Scientist: The target is a bacterial peroxidase, possibly just one domain of it: MLKDAASAPLAAPELALIRYSQDLTRDPAGSSGTRVEALRASGFDDAAILAATEITAYFNFVNRIAHGLGVELEGDPS

The starting design is an 87-residue minibinder: SPPGKMNAATVILLFVGLAVETNGLDPKVAEYAYRVIKENEGADPVELLKVVYEIIRKDFIDNGREKDAKIDDAQYYVIKIFVKIFQ

Predicted complex (target, then binder):
């Protein structure tokens, strides 16, 4: 069994998109104009940037609700 | 030529990256998941997403992280909608 997975064969635009979603997750108040321009520089059109943003937002929406309500502790307001 | 379009495989890549950032998925498991995605881009993307989801979920369960597995379940349903839109 490998100690680590082999390096992911991700293209530079794919890495940029992943970085965008992670940066937006980590620091939603950060410089959005700079992040969007970095995606444009990687070749993404506005529809793709919007989709990436929506996917990120929905992922975090679920995350926030689940952690806020304690998925495994239904009815526990503490 | 620049690959600027969202497609189903890219949505699945985002799912993995977001699992790392929001749910603490082990980056080595994520690397394996990325390889699976790239090696199978010609497959049915809904089935590929299911395989990737099961990799992530199994790792959470094997490490006693049942809450993260349940959050991943809910996020998977949302991501599947986007995969269907972009397939």
């Amino acid at each position: 069994m490998l100690k680590d997975a082999a390096s992911a064969p991700l293209a530079a635009p794919e890495l940029a998109l992943i970085r965008y979603s992670q940066d937006l997750t980590r620091d939603p108040a950060g410089s959005s104009g700079t992040r969007v321009e970095a995606l444009r520089a990687s070749g993404f059109d506005d529809a793709a940037i919007l989709a990436a943003t929506e996917i990120t937002a929905y992922f975090n929406f679920v995350n926030r609700i689940a952690h806020g309500l304690g998925v495994e502790l239904e009815g526990d307001p503490s | 030529s620049p690959p600027g379009k969202m497609n189903a495989a890219t949505v699945i890549l985002l799912f993995v990256g977001l699992a790392v950032e929001t749910n603490g998925l082990d980056p080595k498991v994520a690397e394996y998941a990325y390889r699976v995605i790239k090696e199978n881009e010609g497959a049915d993307p809904v089935e590929l997403l299911k395989v990737v989801y099961e990799i992530i979920r199994k790792d959470f369960i094997d490490n006693g992280r049942e809450k993260d597995a349940k959050i991943d379940d809910a996020q998977y349903y949302v991501i599947k909608i986007f995969v269907k839109i972009f397939q």

How does it sit?

Colleague: All structures and binding effects here are computed, not measured. The binder's first and fourth helices cover a largely hydrophobic surface that includes the target's Leu17, Ile55, Tyr58 and Phe59. Its N-terminal loop runs past the target's Asp45. Around the edge, binder Glu21, Lys38 and Lys70 form salt bridges with target Arg26, Glu14 and Glu72, respectively.

Scientist: With that as the current lead, does Arg35→Ser in the binder compromise binding?

Colleague: No, predicted binding is about the same, so the lead stays. This second-helix arginine only grazes the target's Leu2 and Pro9, and serine still brushes Pro9. There is probably little here to lose.

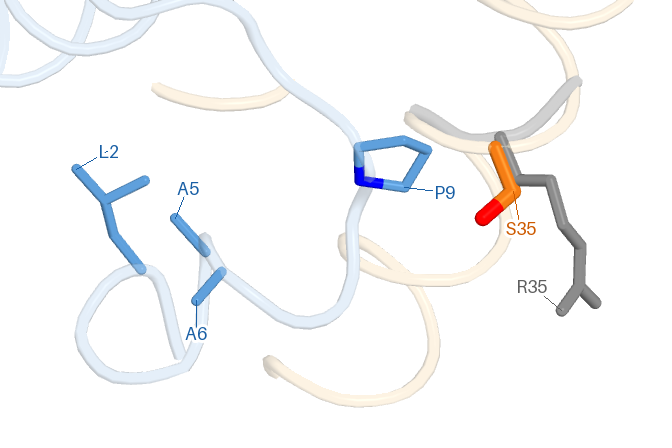
Arg35→Ser near target Leu2, Ala5, Ala6 and Pro9, with the old side chain gray, the new one orange and target residues blue. Here and below, any dashes link polar atoms that lie close in one sampled model; the text counts only contacts that most of the models share.

Scientist: Do Leu13→Arg and Glu21→Gln, both in the first helix, give better affinity?

Colleague: No, expected affinity is about equal, and neither is kept. Arg13 retains leucine's contacts and adds a salt bridge to target Glu14. Gln21 still lies against target Gln22 and Thr25 but loses the bridge to Arg26. The gain and loss may cancel, or both may be minor.

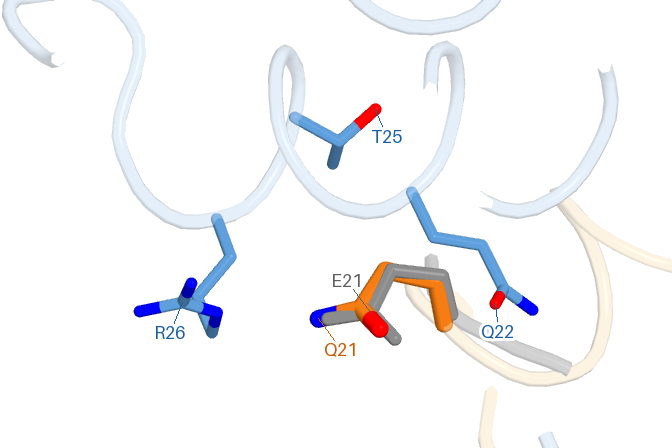
Glu21→Gln beside target Gln22, Thr25 and Arg26.

Scientist: Do Met6→Ile and Tyr32→Gln leave affinity intact?

Colleague: Yes, it is predicted to hold, so the lead is unchanged. In the N-terminal loop, the shorter isoleucine keeps target Leu17 and Ala48 but no longer reaches Ala51 and Ala52, apparently at little cost. Binder position 32 has no lasting contact either way.

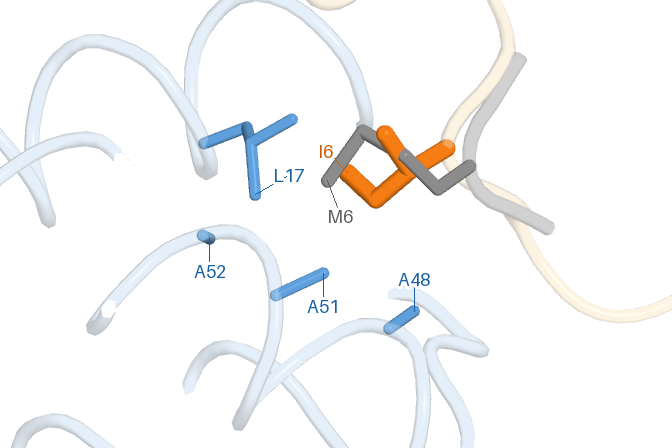
Met6→Ile among target Leu17, Ala48, Ala51 and Ala52.

Scientist: How would you characterise Glu21→Ser with Glu66→Met?

Colleague: Unfavourable: modelled binding suffers, and the pair is dropped. Ser21 loses target Arg26, while binder position 66 stays clear of the target. Glutamine also lost that bridge without an overall penalty, so serine's shortness may matter, though the accompanying swaps blur the comparison.

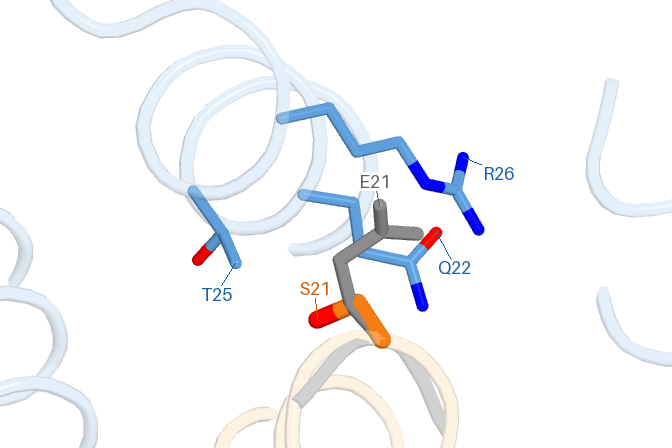
Glu21→Ser facing target Gln22, Thr25 and Arg26.

Scientist: Does Glu21→Asn with Lys67→Arg compromise binding?

Colleague: Yes, the prediction is weaker, so the lead stands. Asn21 touches the same target residues as glutamate but forms no salt bridge. Arg67, in the fourth helix, gains a hydrogen bond to the backbone of target Gly70. Both shorter replacements at binder position 21 appear in weaker designs, which suggests that reach counts there.

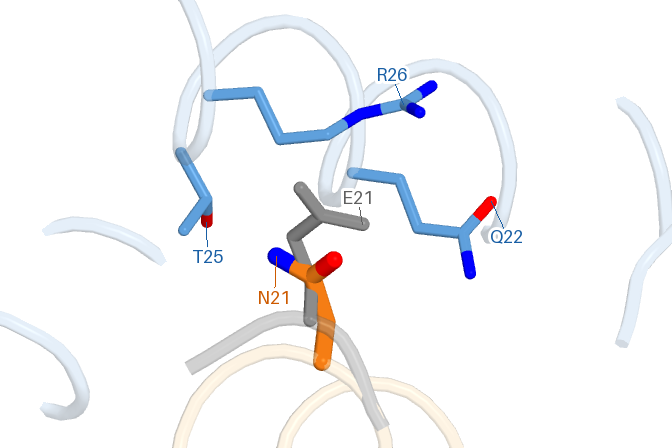
Glu21→Asn next to target Gln22, Thr25 and Arg26.

Scientist: Do Leu14→Ile and Ile79→Met give better affinity?

Colleague: Yes, predicted affinity is better, and this becomes the current lead. Ile14, in the first helix, keeps target Leu17 and Ala52 but gives up Ile55. From the fourth helix, Met79 now reaches Ile55 as well as Phe59. A long, flexible side chain may fill that hydrophobic space better, but neither swap can be credited alone.

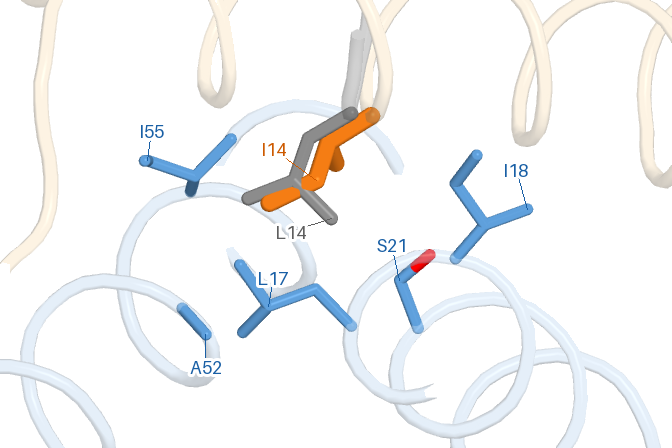
Leu14→Ile amid target Leu17, Ile18, Ser21, Ala52 and Ile55.

Scientist: Does Gln75→Asp leave affinity intact?

Colleague: Yes, computed affinity is much the same, and the lead keeps glutamine. From the fourth helix, Gln75 hydrogen-bonds to target Asn63 and the Phe59 backbone, and touches Val62. Aspartate keeps only a contact with Phe59. Those bonds may add little, perhaps because water is an equally good partner.

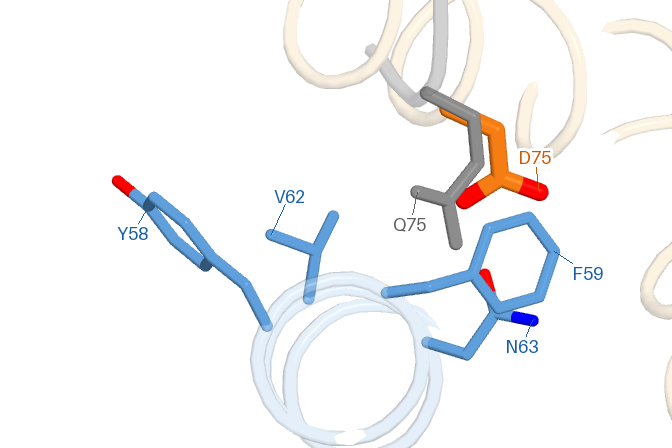
Gln75→Asp near target Tyr58, Phe59, Val62 and Asn63.

Scientist: What is the effect of Gly17→Gln?

Colleague: Strongly unfavourable: predicted binding falls a long way, so glycine stays. Its backbone hydrogen-bonds to target Gln22. Glutamine loses that bond and meets target Ile18 instead, while nearby binder residues lose contacts with Ile18, Ser21 and Thr25. The first helix probably lies too close to the target here to fit a large side chain.

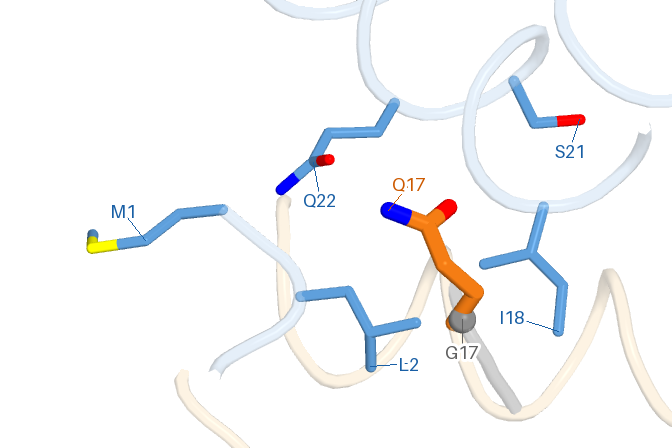
Gly17→Gln with target Met1, Leu2, Ile18, Ser21 and Gln22.

Scientist: Do Lys38→Met and Phe82→Met compromise binding?

Colleague: Yes, binding is expected to weaken, and both are discarded. Met38, in the second helix, still touches target Leu10 but cannot pair with Glu14. Met82, in the fourth, keeps target Tyr58 but loses Ile55. Either the missing charge or the missing aromatic ring could be responsible.

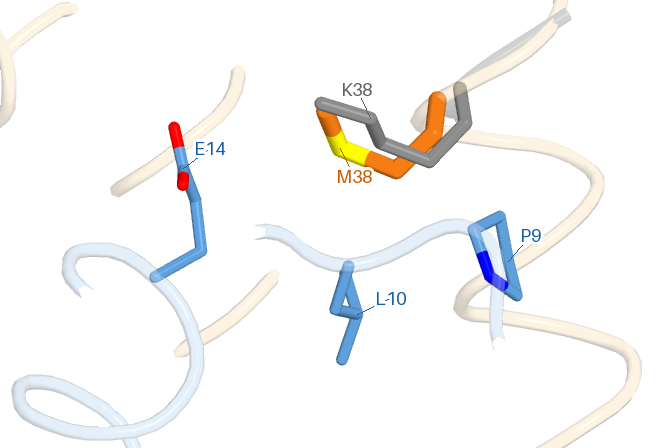
Lys38→Met beside target Pro9, Leu10 and Glu14.

Scientist: Do Gly4→Ile and Asp72→Leu give better affinity?

Colleague: Yes, modelled affinity rises, and both enter the current lead. Ile4 preserves the loop's backbone hydrogen bonds to target Gly43 and Asp45, and its side chain now rests against Pro13, Gly43 and Phe44. That extra nonpolar burial is a plausible cause. Binder position 72 makes no consistent contact before or after, but could act indirectly.

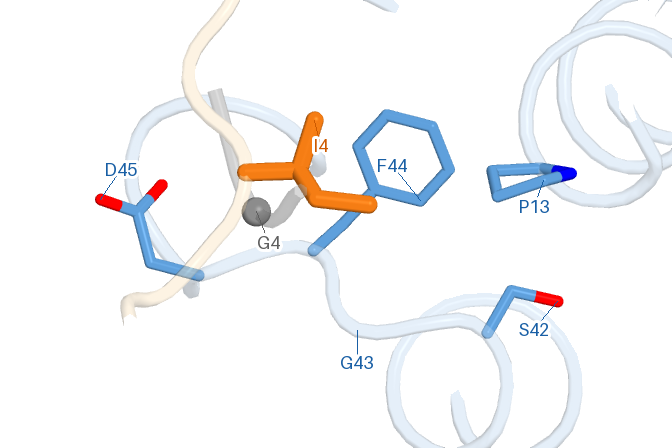
Gly4→Ile by target Pro13, Ser42, Gly43, Phe44 and Asp45.

Scientist: Do Ala19→Arg and Thr22→Glu leave affinity intact?

Colleague: No, predicted affinity drops, so neither is carried forward. In the first helix, Arg19 merely skims target Phe59, as alanine does. Glu22 gives up threonine's contact with that ring for target Thr25, Asn63 and a hydrogen bond to Asn60. The new bond may not repay the cost of bringing a charge into the interface.

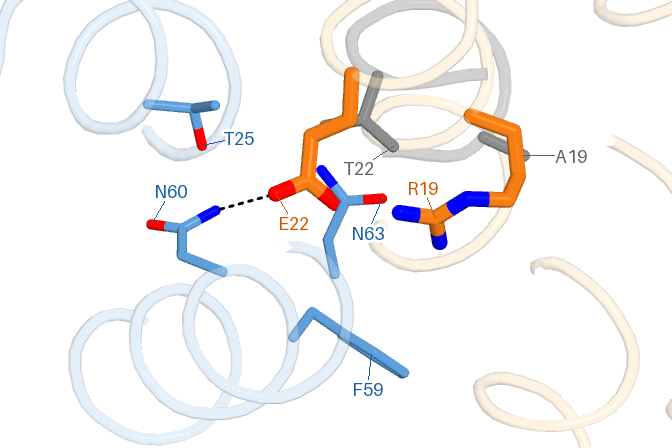
Thr22→Glu and Ala19→Arg near target Thr25, Phe59, Asn60 and Asn63.

Scientist: How would you describe Ile14→Ser with Gln75→Val?

Colleague: Unfavourable: computed binding suffers, and the lead remains. Ile14 by now contacts target Leu17, Ala52 and Ile55, whereas serine only comes near Leu17 and Ser21. Val75 keeps target Phe59 but loses the hydrogen bond to Asn63. Since aspartate lost that bond without clear harm, the emptied space at binder position 14 is the likelier cause.

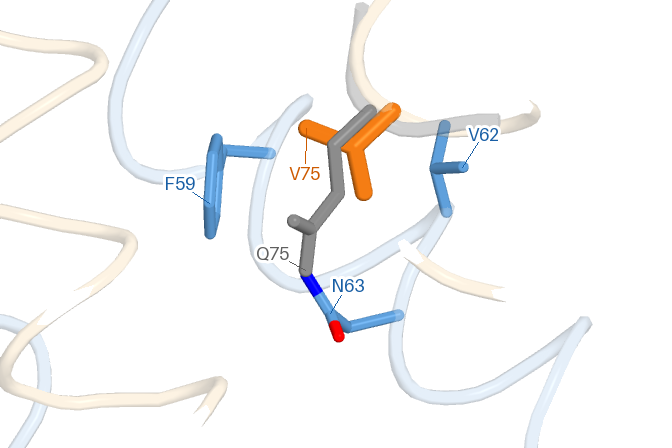
Gln75→Val near target Phe59, Val62 and Asn63.

Scientist: Does Thr10→Leu compromise binding?

Colleague: No, it is a predicted improvement and becomes the current lead. Both side chains lie against target Leu17 from the first helix, so the contacts alone don't explain the gain. Leucine may cover that neighbour more fully, and it generally suits a helix better than threonine.

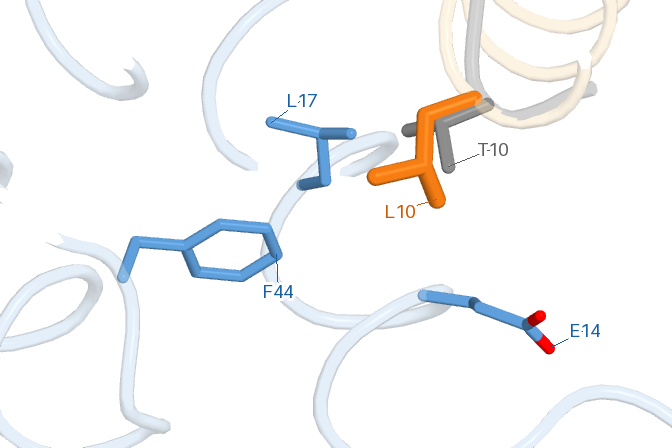
Thr10→Leu beside target Glu14, Leu17 and Phe44.

Scientist: Do Leu18→Phe and Met79→Gln give better affinity?

Colleague: No, expected affinity is far poorer, and both are rejected. Phe18, in the first helix, keeps target Phe59 but leaves Ser21 and Thr56 for Thr25, Asn60 and Asn63, as if too bulky for leucine's space. Polar Gln79 loses target Ile55, as do binder Met6 and Ile14. The hydrophobic centre seems disrupted, though the blame can't be divided.

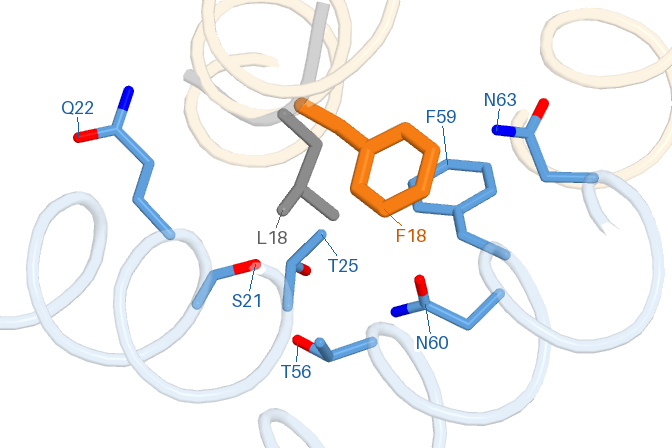
Leu18→Phe with target Ser21, Gln22, Thr25, Thr56, Phe59, Asn60 and Asn63.

Scientist: Does Ile14→Asn leave affinity intact?

Colleague: No, it drops in the prediction, so isoleucine stays. Asparagine keeps target Leu17 and gains a hydrogen bond to Ser21, but loses Ala52 and Ile55. This lone swap agrees with the serine trial: the site appears to need hydrophobic bulk, which a hydrogen bond doesn't replace.

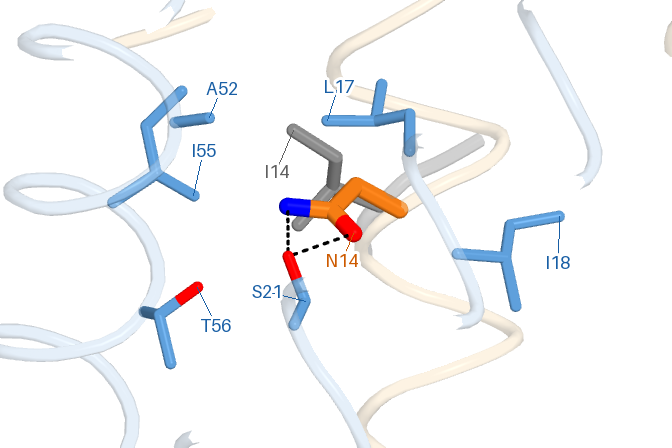
Ile14→Asn amid target Leu17, Ile18, Ser21, Ala52, Ile55 and Thr56.

Scientist: What is the effect of Lys5→Arg with Val20→Ala?

Colleague: Neutral: modelled binding is essentially unaltered, and the lead stays. Lys5 forms a salt bridge with target Asp45, which arginine only grazes. Binder position 20 is at the fringe with either side chain, close to target Gln22. That loop salt bridge seems dispensable.

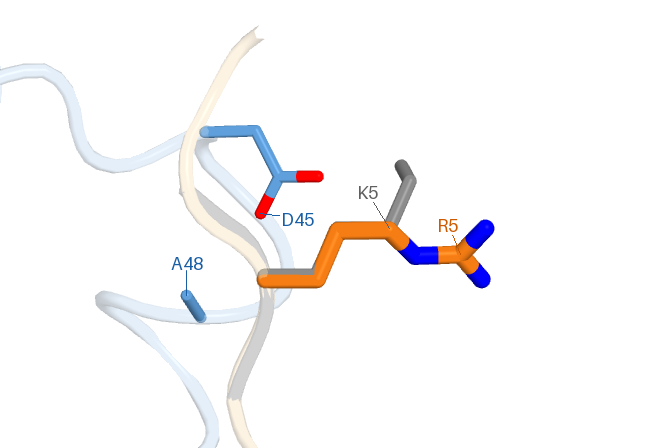
Lys5→Arg near target Asp45 and Ala48.

Scientist: Which design comes out best overall?

Colleague: The one carrying Gly4→Ile, Thr10→Leu, Leu14→Ile, Asp72→Leu and Ile79→Met. It is predicted to bind far better than the start, with a confidently modelled interface. Its sequence is: SPPIKMNAALVILIFVGLAVETNGLDPKVAEYAYRVIKENEGADPVELLKVVYEIIRKDFIDNGREKDAKILDAQYYVMKIFVKIFQ

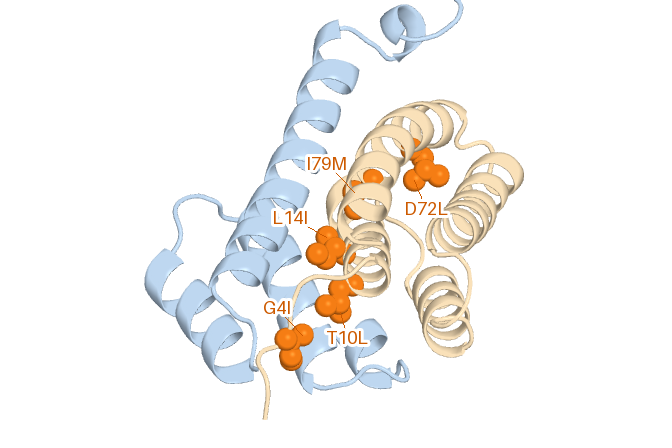
The final complex, with the target pale blue, the binder pale orange and side chains that differ from the start as orange spheres.

Scientist: So what does this target want from a binder?

Colleague: The predictions favour well-fitted hydrophobic side chains over the target's Leu17, Ala52, Ile55, Tyr58 and Phe59. On the binder, that means leucine at 10 and an aliphatic residue such as isoleucine at 14. Evidence from paired swaps also supports Leu18, Met79 and Phe82, along with Ile4 against the target's Pro13 and Phe44.

At the edge, they favour keeping binder Gly17, a long polar residue at 21 facing target Arg26 and, less certainly, Lys38 opposite target Glu14. Binder positions 5, 20, 32, 35 and 75 tolerate the replacements seen in the neutral trials. The clearest things to avoid are a large side chain at binder position 17 and a polar one at 14. More tentatively, avoid a ring at 18, a charge at 22 and a polar residue at 79, even where they offer new contacts.